Student: The target is an HPt domain-containing protein from Croceibacter atlanticus: MYNLNDIKDIANGDQEFLRTLIKTFIVEVPPDANGLSEAVENGNAALAYQYAHKLKPNLKSFGLNLDFEIGVIENWSERKTEQENAAKASLAISSTIHKVIKSLREDYSL

The starting design is a minibinder of 78 residues: DDEEEELDENRIERLLSLFHWFLRYLLRRAEDEGGEGNEEVRRWARRIPKRFRRNLRELIERYRRRRRERRAAEEEEQ

Predicted complex (target, then binder):
């Protein structure tokens, strides 16, 4: 579900640092995912774009394959797709984030 | 083989983004503790493994070296 190769390479065997990087994801990502979902529900494409853009590097660093879904949110703000498609993408992003956080908490006792 | 070189560069860019994201987390944590943000960041920098800074510098230098070597190779192709 996730890939920590980048995270592990920078931690380089330092388990405390690895846990801190993982904890950063667990703490910082859910508020942004919630903000994205609310912006989409409210029809606020500009704000949804801002949250999606903020999330993108964090999701990539943890190996999440959500580039398509992020792109749908960005295209909605450019009026290239409909709000219903953005809503589906937002749900997929949130669902994946919650599954990954659950797995990270279990795998690293957080 | 071009894809492998781009993946190395993309990986380093992701690690740079991760480093900045991690610093943002430290700053947020310092603010939550009612803190003096710069002083808290300095404390965390001293306590955060020096390996992170060393590893990031080494990855950045390898990335910059490979980029220079690729540009030089492209120019000699002409």
């Amino acid at each position: 579900m996730y890939n920590l190769n980048d995270i592990k390479d920078i931690a380089n065997g330092d388990q405390e640092f690895l846990r801190t990087l993982i904890k950063t994801f667990i703490v910082e990502v859910p508020p942004d995912a919630n903000g994205l979902s609310e912006a989409v529900e409210n029809g606020n494409a500009a704000l949804a774009y801002q949250y999606a853009h903020k999330l993108k590097p964090n999701l990539k660093s943890f190996g999440l394959n959500l580039d398509f879904e992020i792109g749908v949110i960005e295209n909605w703000s450019e009026r290239k797709t409909e709000q219903e498609n953005a809503a589906k993408a937002s749900l997929a992003i949130s669902s994946t984030i919650h599954k990954v956080i659950k797995s990270l908490r279990e795998d690293y006792s957080l | 083989d071009d894809e492998e070189e781009e993946l190395d560069e993309n990986r380093i860019e992701r690690l740079l983004s991760l480093f900045h994201w991690f610093l943002r987390y430290l700053l947020r944590r310092a603010e939550d503790e009612g803190g003096e943000g710069n002083e808290e960041v300095r404390r965390w920098a001293r306590r955060i493994p020096k390996r992170f800074r060393r590893n990031l510098r080494e990855l950045i230098e390898r990335y910059r070296r490979r980029r220079r070597e690729r540009r030089a190779a492209e120019e000699e192709e002409q």

What does the site offer a binder?

Tutor: It is mostly helical. Target I7, I10, F17, L21 and F62 provide nonpolar surface, alongside T20, T24, P57 and N58. Its charged residues include the acids D6, D9, D14, E28 and D32 and the lysines K23, K54 and K60. Every structure and binding outcome here is predicted, and none is measured.

Student: The starting design is the baseline, and all mutations are in the binder. What comes of R to K at position 11, L to F at position 18 and E to G at position 76?

Tutor: Predicted stability is about unchanged, so the baseline stays. The first helix keeps a positive charge and gains an aromatic ring, while the second gains a flexible glycine near its end. Neither the starting design nor this variant can be placed reliably on the target, so there are no contacts to compare.

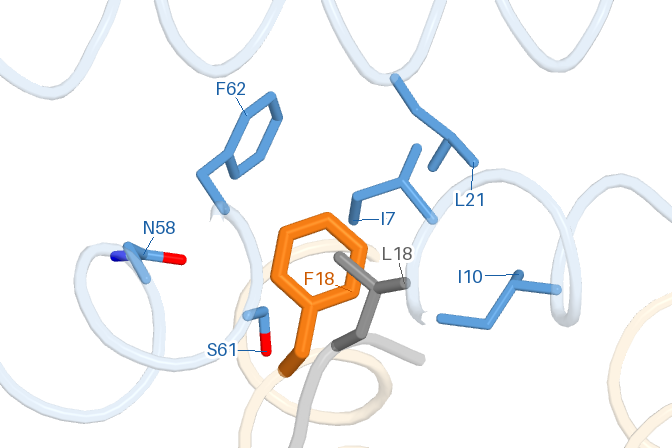
L to F at position 18, with the old side chain gray, the new one orange, and target residues including I7, L21 and F62 blue. Dashes in these pictures mark polar contacts in a single prediction; the text counts only contacts that most of the models share.

Student: What about F to Y at position 22, F to L at position 52 and L to I at position 56?

Tutor: This variant is predicted to destabilize the complex and is dropped. It adds a hydroxyl on the first helix, and on the second removes a ring and introduces beta branching, which helices generally favor less. Without a dependable pose, the cause stays open.

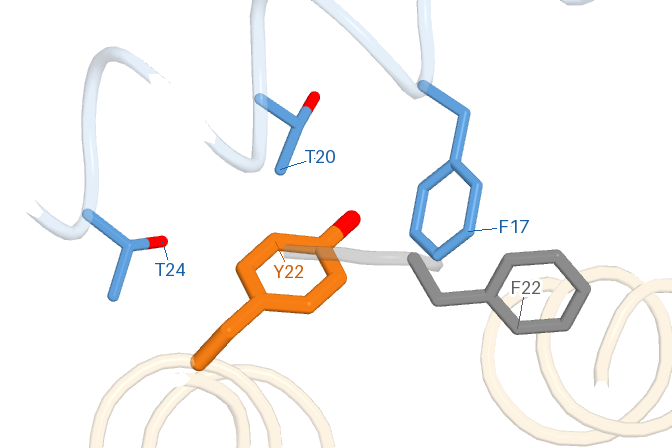
F to Y at position 22 near target F17, T20 and T24, with the old binder overlaid on the new pose.

Student: And L to E at position 18, F to L at position 22 and R to K at position 28?

Tutor: Together they are predicted to destabilize the complex. Glutamate in place of leucine might suit a partly greasy, partly acidic site poorly, but that is an inference from chemistry alone.

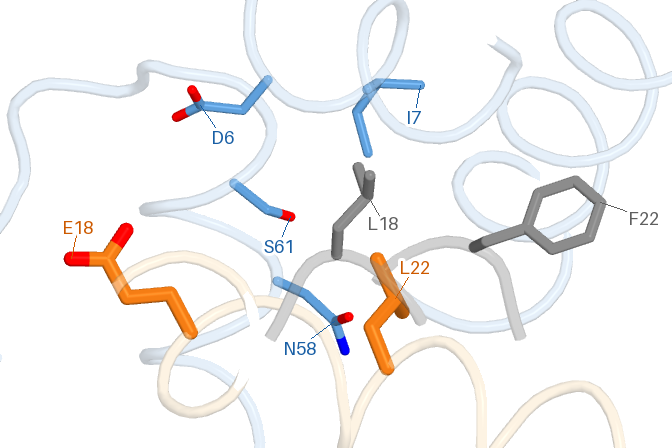
L to E at position 18 and F to L at position 22, overlaid near target D6, I7, N58 and S61.

Student: How about N to A at position 10 with R to K at position 11?

Tutor: The modelled complex is about as stable as before. Alanine generally favors helices and lysine preserves the charge, yet the binder's placement remains uncertain. Neither is kept.

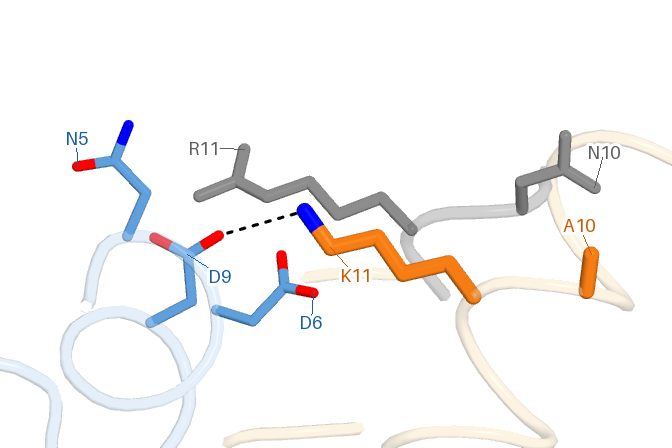
N to A at position 10 and R to K at position 11, near target N5, D6 and D9.

Student: What follows from F to R at position 22, L to M at position 56 and L to F at position 59?

Tutor: Destabilization is predicted. Position 22 trades a nonpolar ring for a charge that would be costly to bury, while the other two stay hydrophobic but change shape. No reliable contacts show which matters.

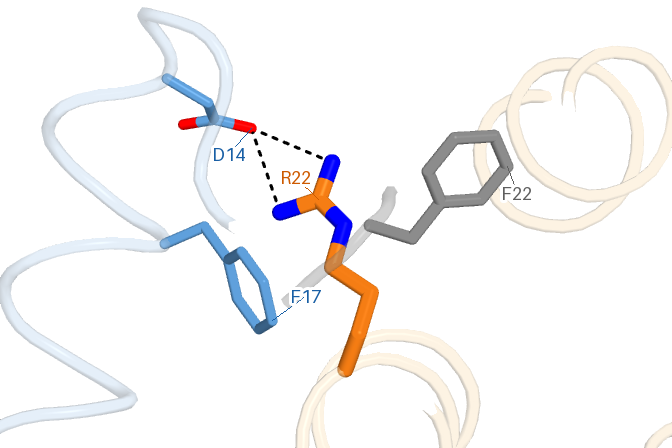
F to R at position 22, overlaid near target D14 and F17.

Student: And R to Y at position 14 with F to H at position 52?

Tutor: That pair is predicted to destabilize the complex. Losing a positive charge could weaken attraction to the target's acids, and histidine is more polar than phenylalanine, but their effects cannot be separated.

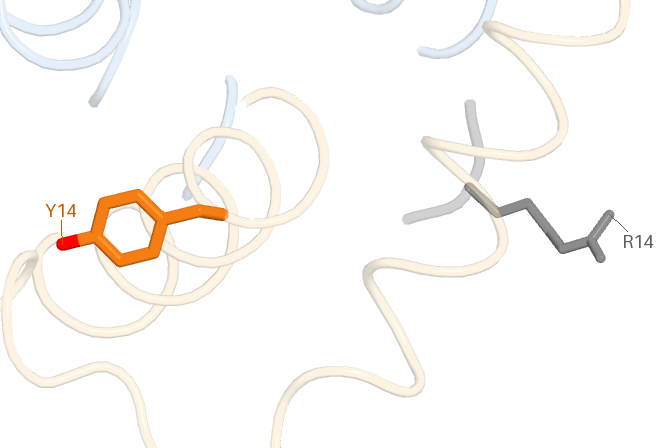
R to Y at position 14 in an overlay, with no target residue near enough to draw.

Student: What about L to G at position 18 with R to M at position 24?

Tutor: The prediction is a less stable complex. Glycine removes a hydrophobic side chain and tends to loosen a helix, while methionine removes a charge. Either could contribute.

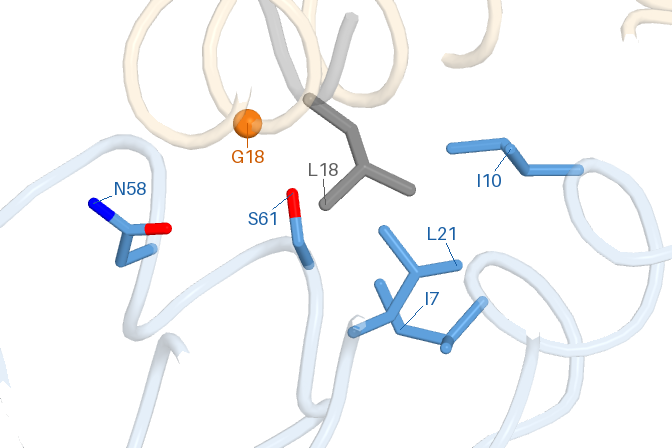
L to G at position 18, near target I7, I10, L21, N58 and S61.

Student: Suppose the mutations are F to Y at position 22 and L to A at position 56?

Tutor: They are predicted to destabilize the complex. Both variants with this tyrosine fare poorly, but both also alter binder L56, so the hydroxyl cannot take the blame alone.

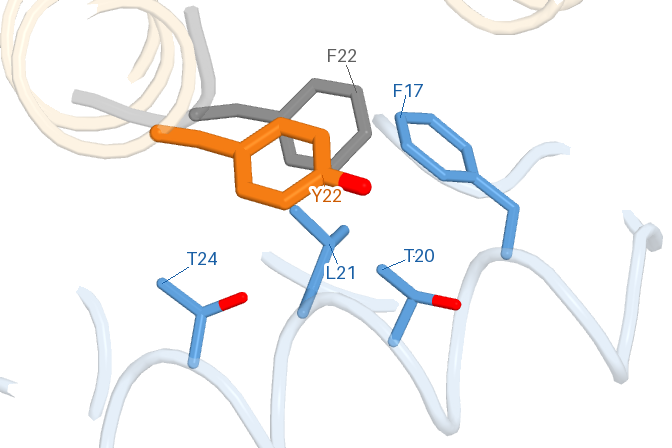
F to Y at position 22, near target F17, T20, L21 and T24.

Student: What of D to E at position 2, R to K at position 11 and L to F at position 56?

Tutor: Predicted stability hardly moves, and the starting design remains the baseline. Both charges are conserved, and a larger hydrophobic residue at position 56 seems tolerated in this company, though no clear pose emerges.

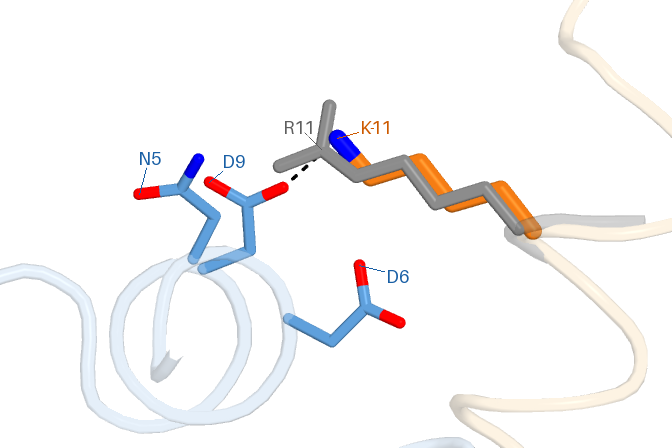
R to K at position 11, near target N5, D6 and D9.

Student: And W to N at position 21, F to S at position 22 and P to K at position 49?

Tutor: This combination is predicted to destabilize the complex. Removing proline often helps a helix, but two neighboring aromatics become small polar residues, which may sacrifice surface needed for packing.

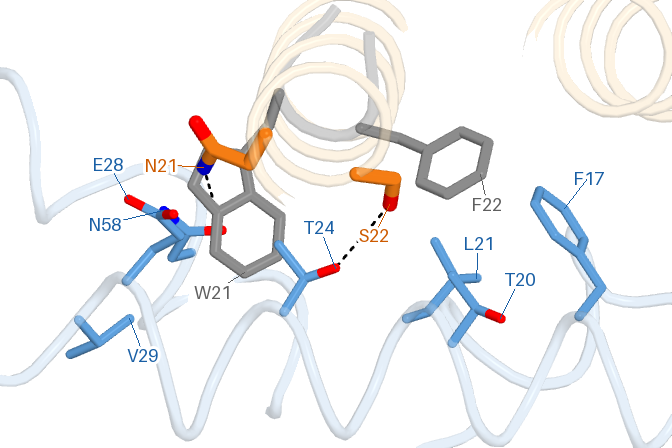
W to N at position 21 and F to S at position 22, near target residues including F17, L21, T24 and E28.

Student: How do R to G at position 14, L to Q at position 18 and L to V at position 56 fare?

Tutor: They are expected to destabilize the complex. Glycine and valine are poorer helix formers than the residues they replace, and glutamine makes position 18 polar. These are plausible costs, with no settled contacts to confirm them.

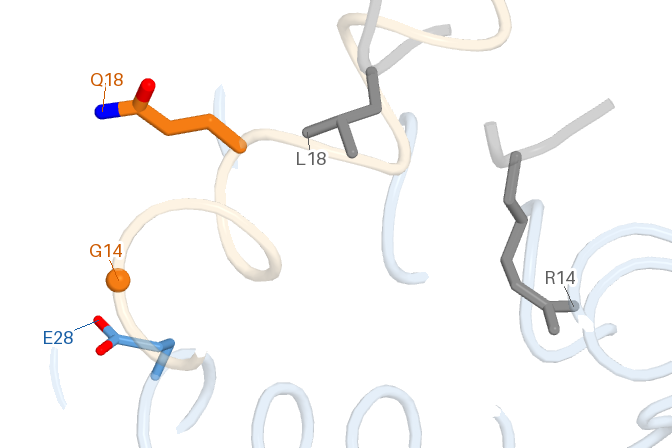
R to G at position 14 and L to Q at position 18, overlaid near target E28.

Student: What about R to K at position 11, R to Y at position 14 and W to M at position 21?

Tutor: The predicted effect is roughly neutral, so none is adopted. The bulky tryptophan can apparently give way to a slimmer nonpolar chain, although opposing effects could be cancelling.

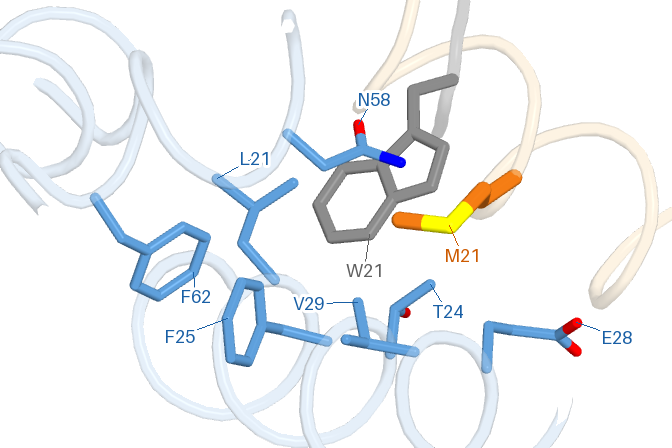
W to M at position 21, near target residues including T24, E28 and N58.

Student: And R to Y at position 14 with F to N at position 22?

Tutor: This variant is predicted to destabilize the complex. The same tyrosine appears in the preceding neutral variant, which casts suspicion on the polar asparagine, but the different accompanying mutations prevent a clean comparison.

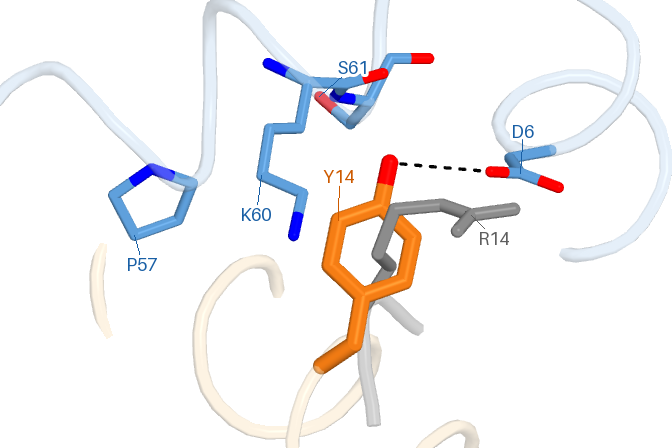
R to Y at position 14, near target D6, P57, K60 and S61.

Student: What happens with R to Q at position 11, L to A at position 56 and L to K at position 59?

Tutor: Predicted stability falls, leaving the starting design as the baseline. The first helix loses a charge and the second loses two leucines that might support the fold or an interface. The pose is too uncertain to say.

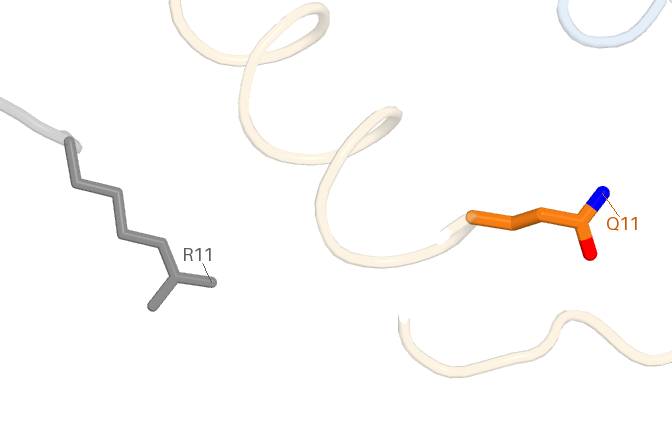
R to Q at position 11 in an overlay, with no target residue close enough to show.

Student: What about W to L at position 21, E to R at position 58 and Y to I at position 63?

Tutor: This variant is predicted to stabilize the complex greatly, and it becomes the baseline. The binder now takes a well-defined position. Its L21 rests against target T24, E28 and N58, and its R58 forms a salt bridge with target D9. Binder I63 has no consistent contact with the target.

Leucine may fit where tryptophan is too bulky, and reversing the charge at position 58 may turn repulsion from the target's acids into attraction. The three mutations arrive together, so none earns sole credit.

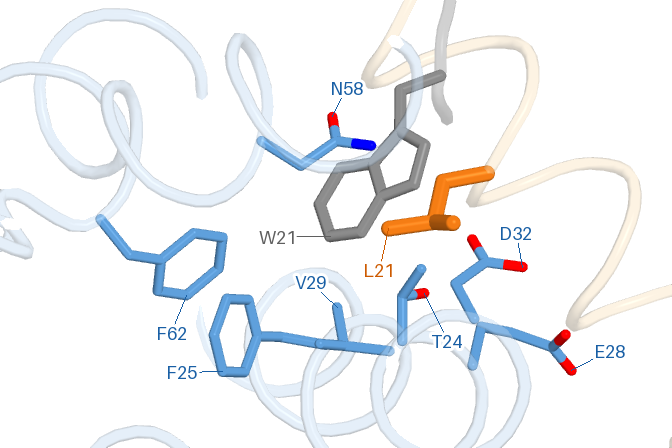
W to L at position 21, near target residues including T24, E28, N58 and F62.

Student: On that baseline, what do E to A at position 3 and R to K at position 51 do?

Tutor: They are predicted to stabilize the complex, and both carry forward. Position 3 makes no lasting target contact before or after. Binder K51 does what the arginine does, pairing with target D14 and lying against target F17, a job that suits a long carbon chain with a positive tip. Elsewhere, binder L18 gains contact with target I10, while binder F52 loses contact with target F17. These shifts do not clearly explain the gain.

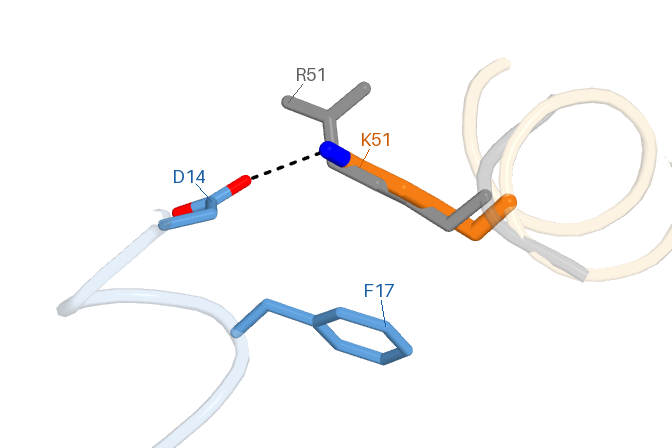
R to K at position 51, near target D14 and F17.

Student: And L to F at position 18 with F to L at position 22?

Tutor: The swap is predicted to stabilize the complex and joins the baseline. At position 18, leucine touches target I7, I10 and L21. Phenylalanine keeps I7 and L21, gives up I10, reaches target T24 and F62, and makes a backbone hydrogen bond to target N58. At position 22, phenylalanine touches target F17, T20 and T24, whereas leucine sits against target L21 and T24.

Other contacts shift too. Binder R11 gains packing against target D6 and a salt bridge to D9, and binder R14 gains a backbone hydrogen bond to target S61. Binder Y25 and E40 let go of target K23, and binder R43 loses its bridge to target E16.

Moving the ring one helical turn may fill the nonpolar patch better. Each mutation appears earlier without a gain, among different partners, so the benefit may depend on their pairing or on an established pose.

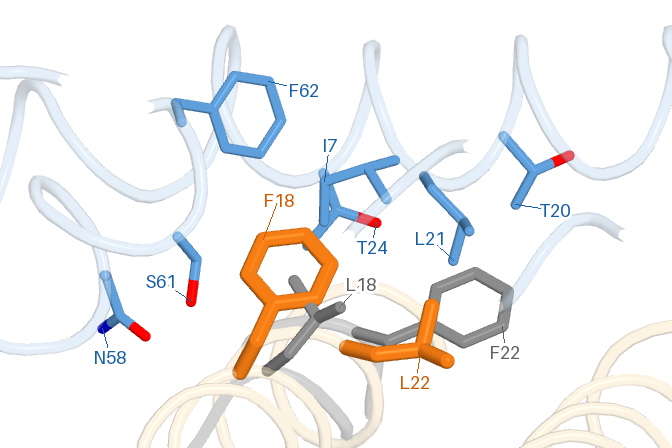
L to F at position 18 and F to L at position 22, near target residues including I7, L21, T24, N58 and F62.

Student: What about R to K at position 11 with S to H at position 17?

Tutor: Predicted stability is essentially the same, so the baseline stands. Lysine retains arginine's packing against target D6 and its salt bridges to D6 and D9, and histidine touches target P57 as serine does. Binder R14 loses its hydrogen bond to target S61, and binder R62 its bridge to target D9, with little apparent net cost.

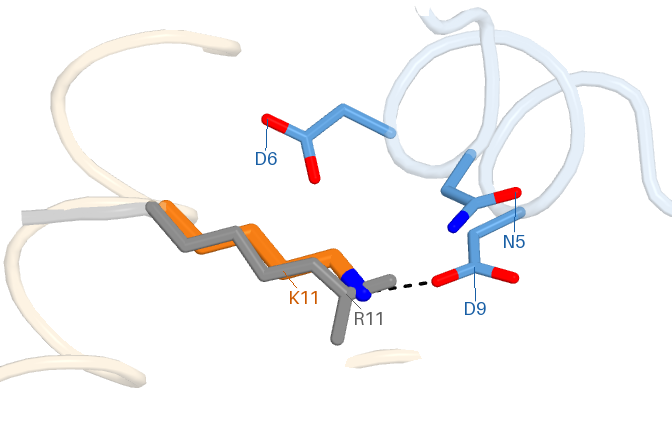
R to K at position 11, beside target N5, D6 and D9.

Student: Which design is best overall?

Tutor: The one carrying A3, F18, L21, L22, K51, R58 and I63, predicted to form a far more stable complex than the starting design: DDAEEELDENRIERLLSFFHLLLRYLLRRAEDEGGEGNEEVRRWARRIPKKFRRNLRRLIERIRRRRRERRAAEEEEQ

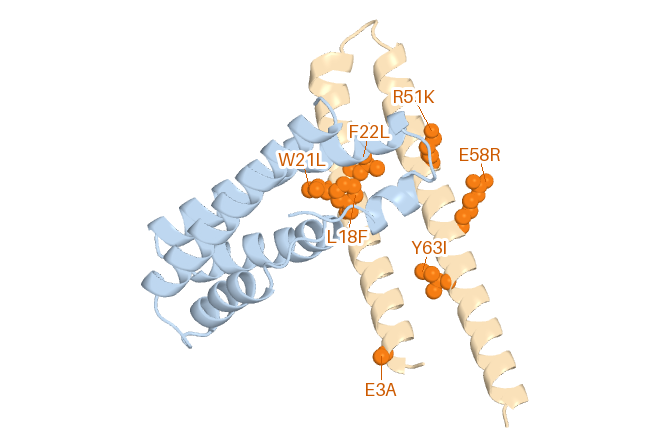
The whole final complex, with the target pale blue, the binder pale orange, and side chains that differ from the start as orange spheres.

Student: What does this target want from a binder?

Tutor: The predictions favor a hydrophobic center. On the binder's first helix, an aromatic ring at position 18 meets target I7, L21 and F62, while leucines at 21 and 22 and tyrosine at 25 gather around target T24. Binder L15, I48, F52 and L56 together cover target I10 and F17.

Around that center they favor positive side chains: binder R11, R14 and R62 for the target's D6 and D9 patch, K51 for target D14, and R24 and R28 for target E28, with R24 also reaching D32. Arginine or lysine makes the bridges at positions 11 and 51. The bridge from binder R58 is absent in the final model.

They disfavor variants with glycine or polar residues at position 18, polar or charged residues at 22, or a lost ring at 52. Those warnings come from combined mutations in designs without a reliable pose, so they are tentative.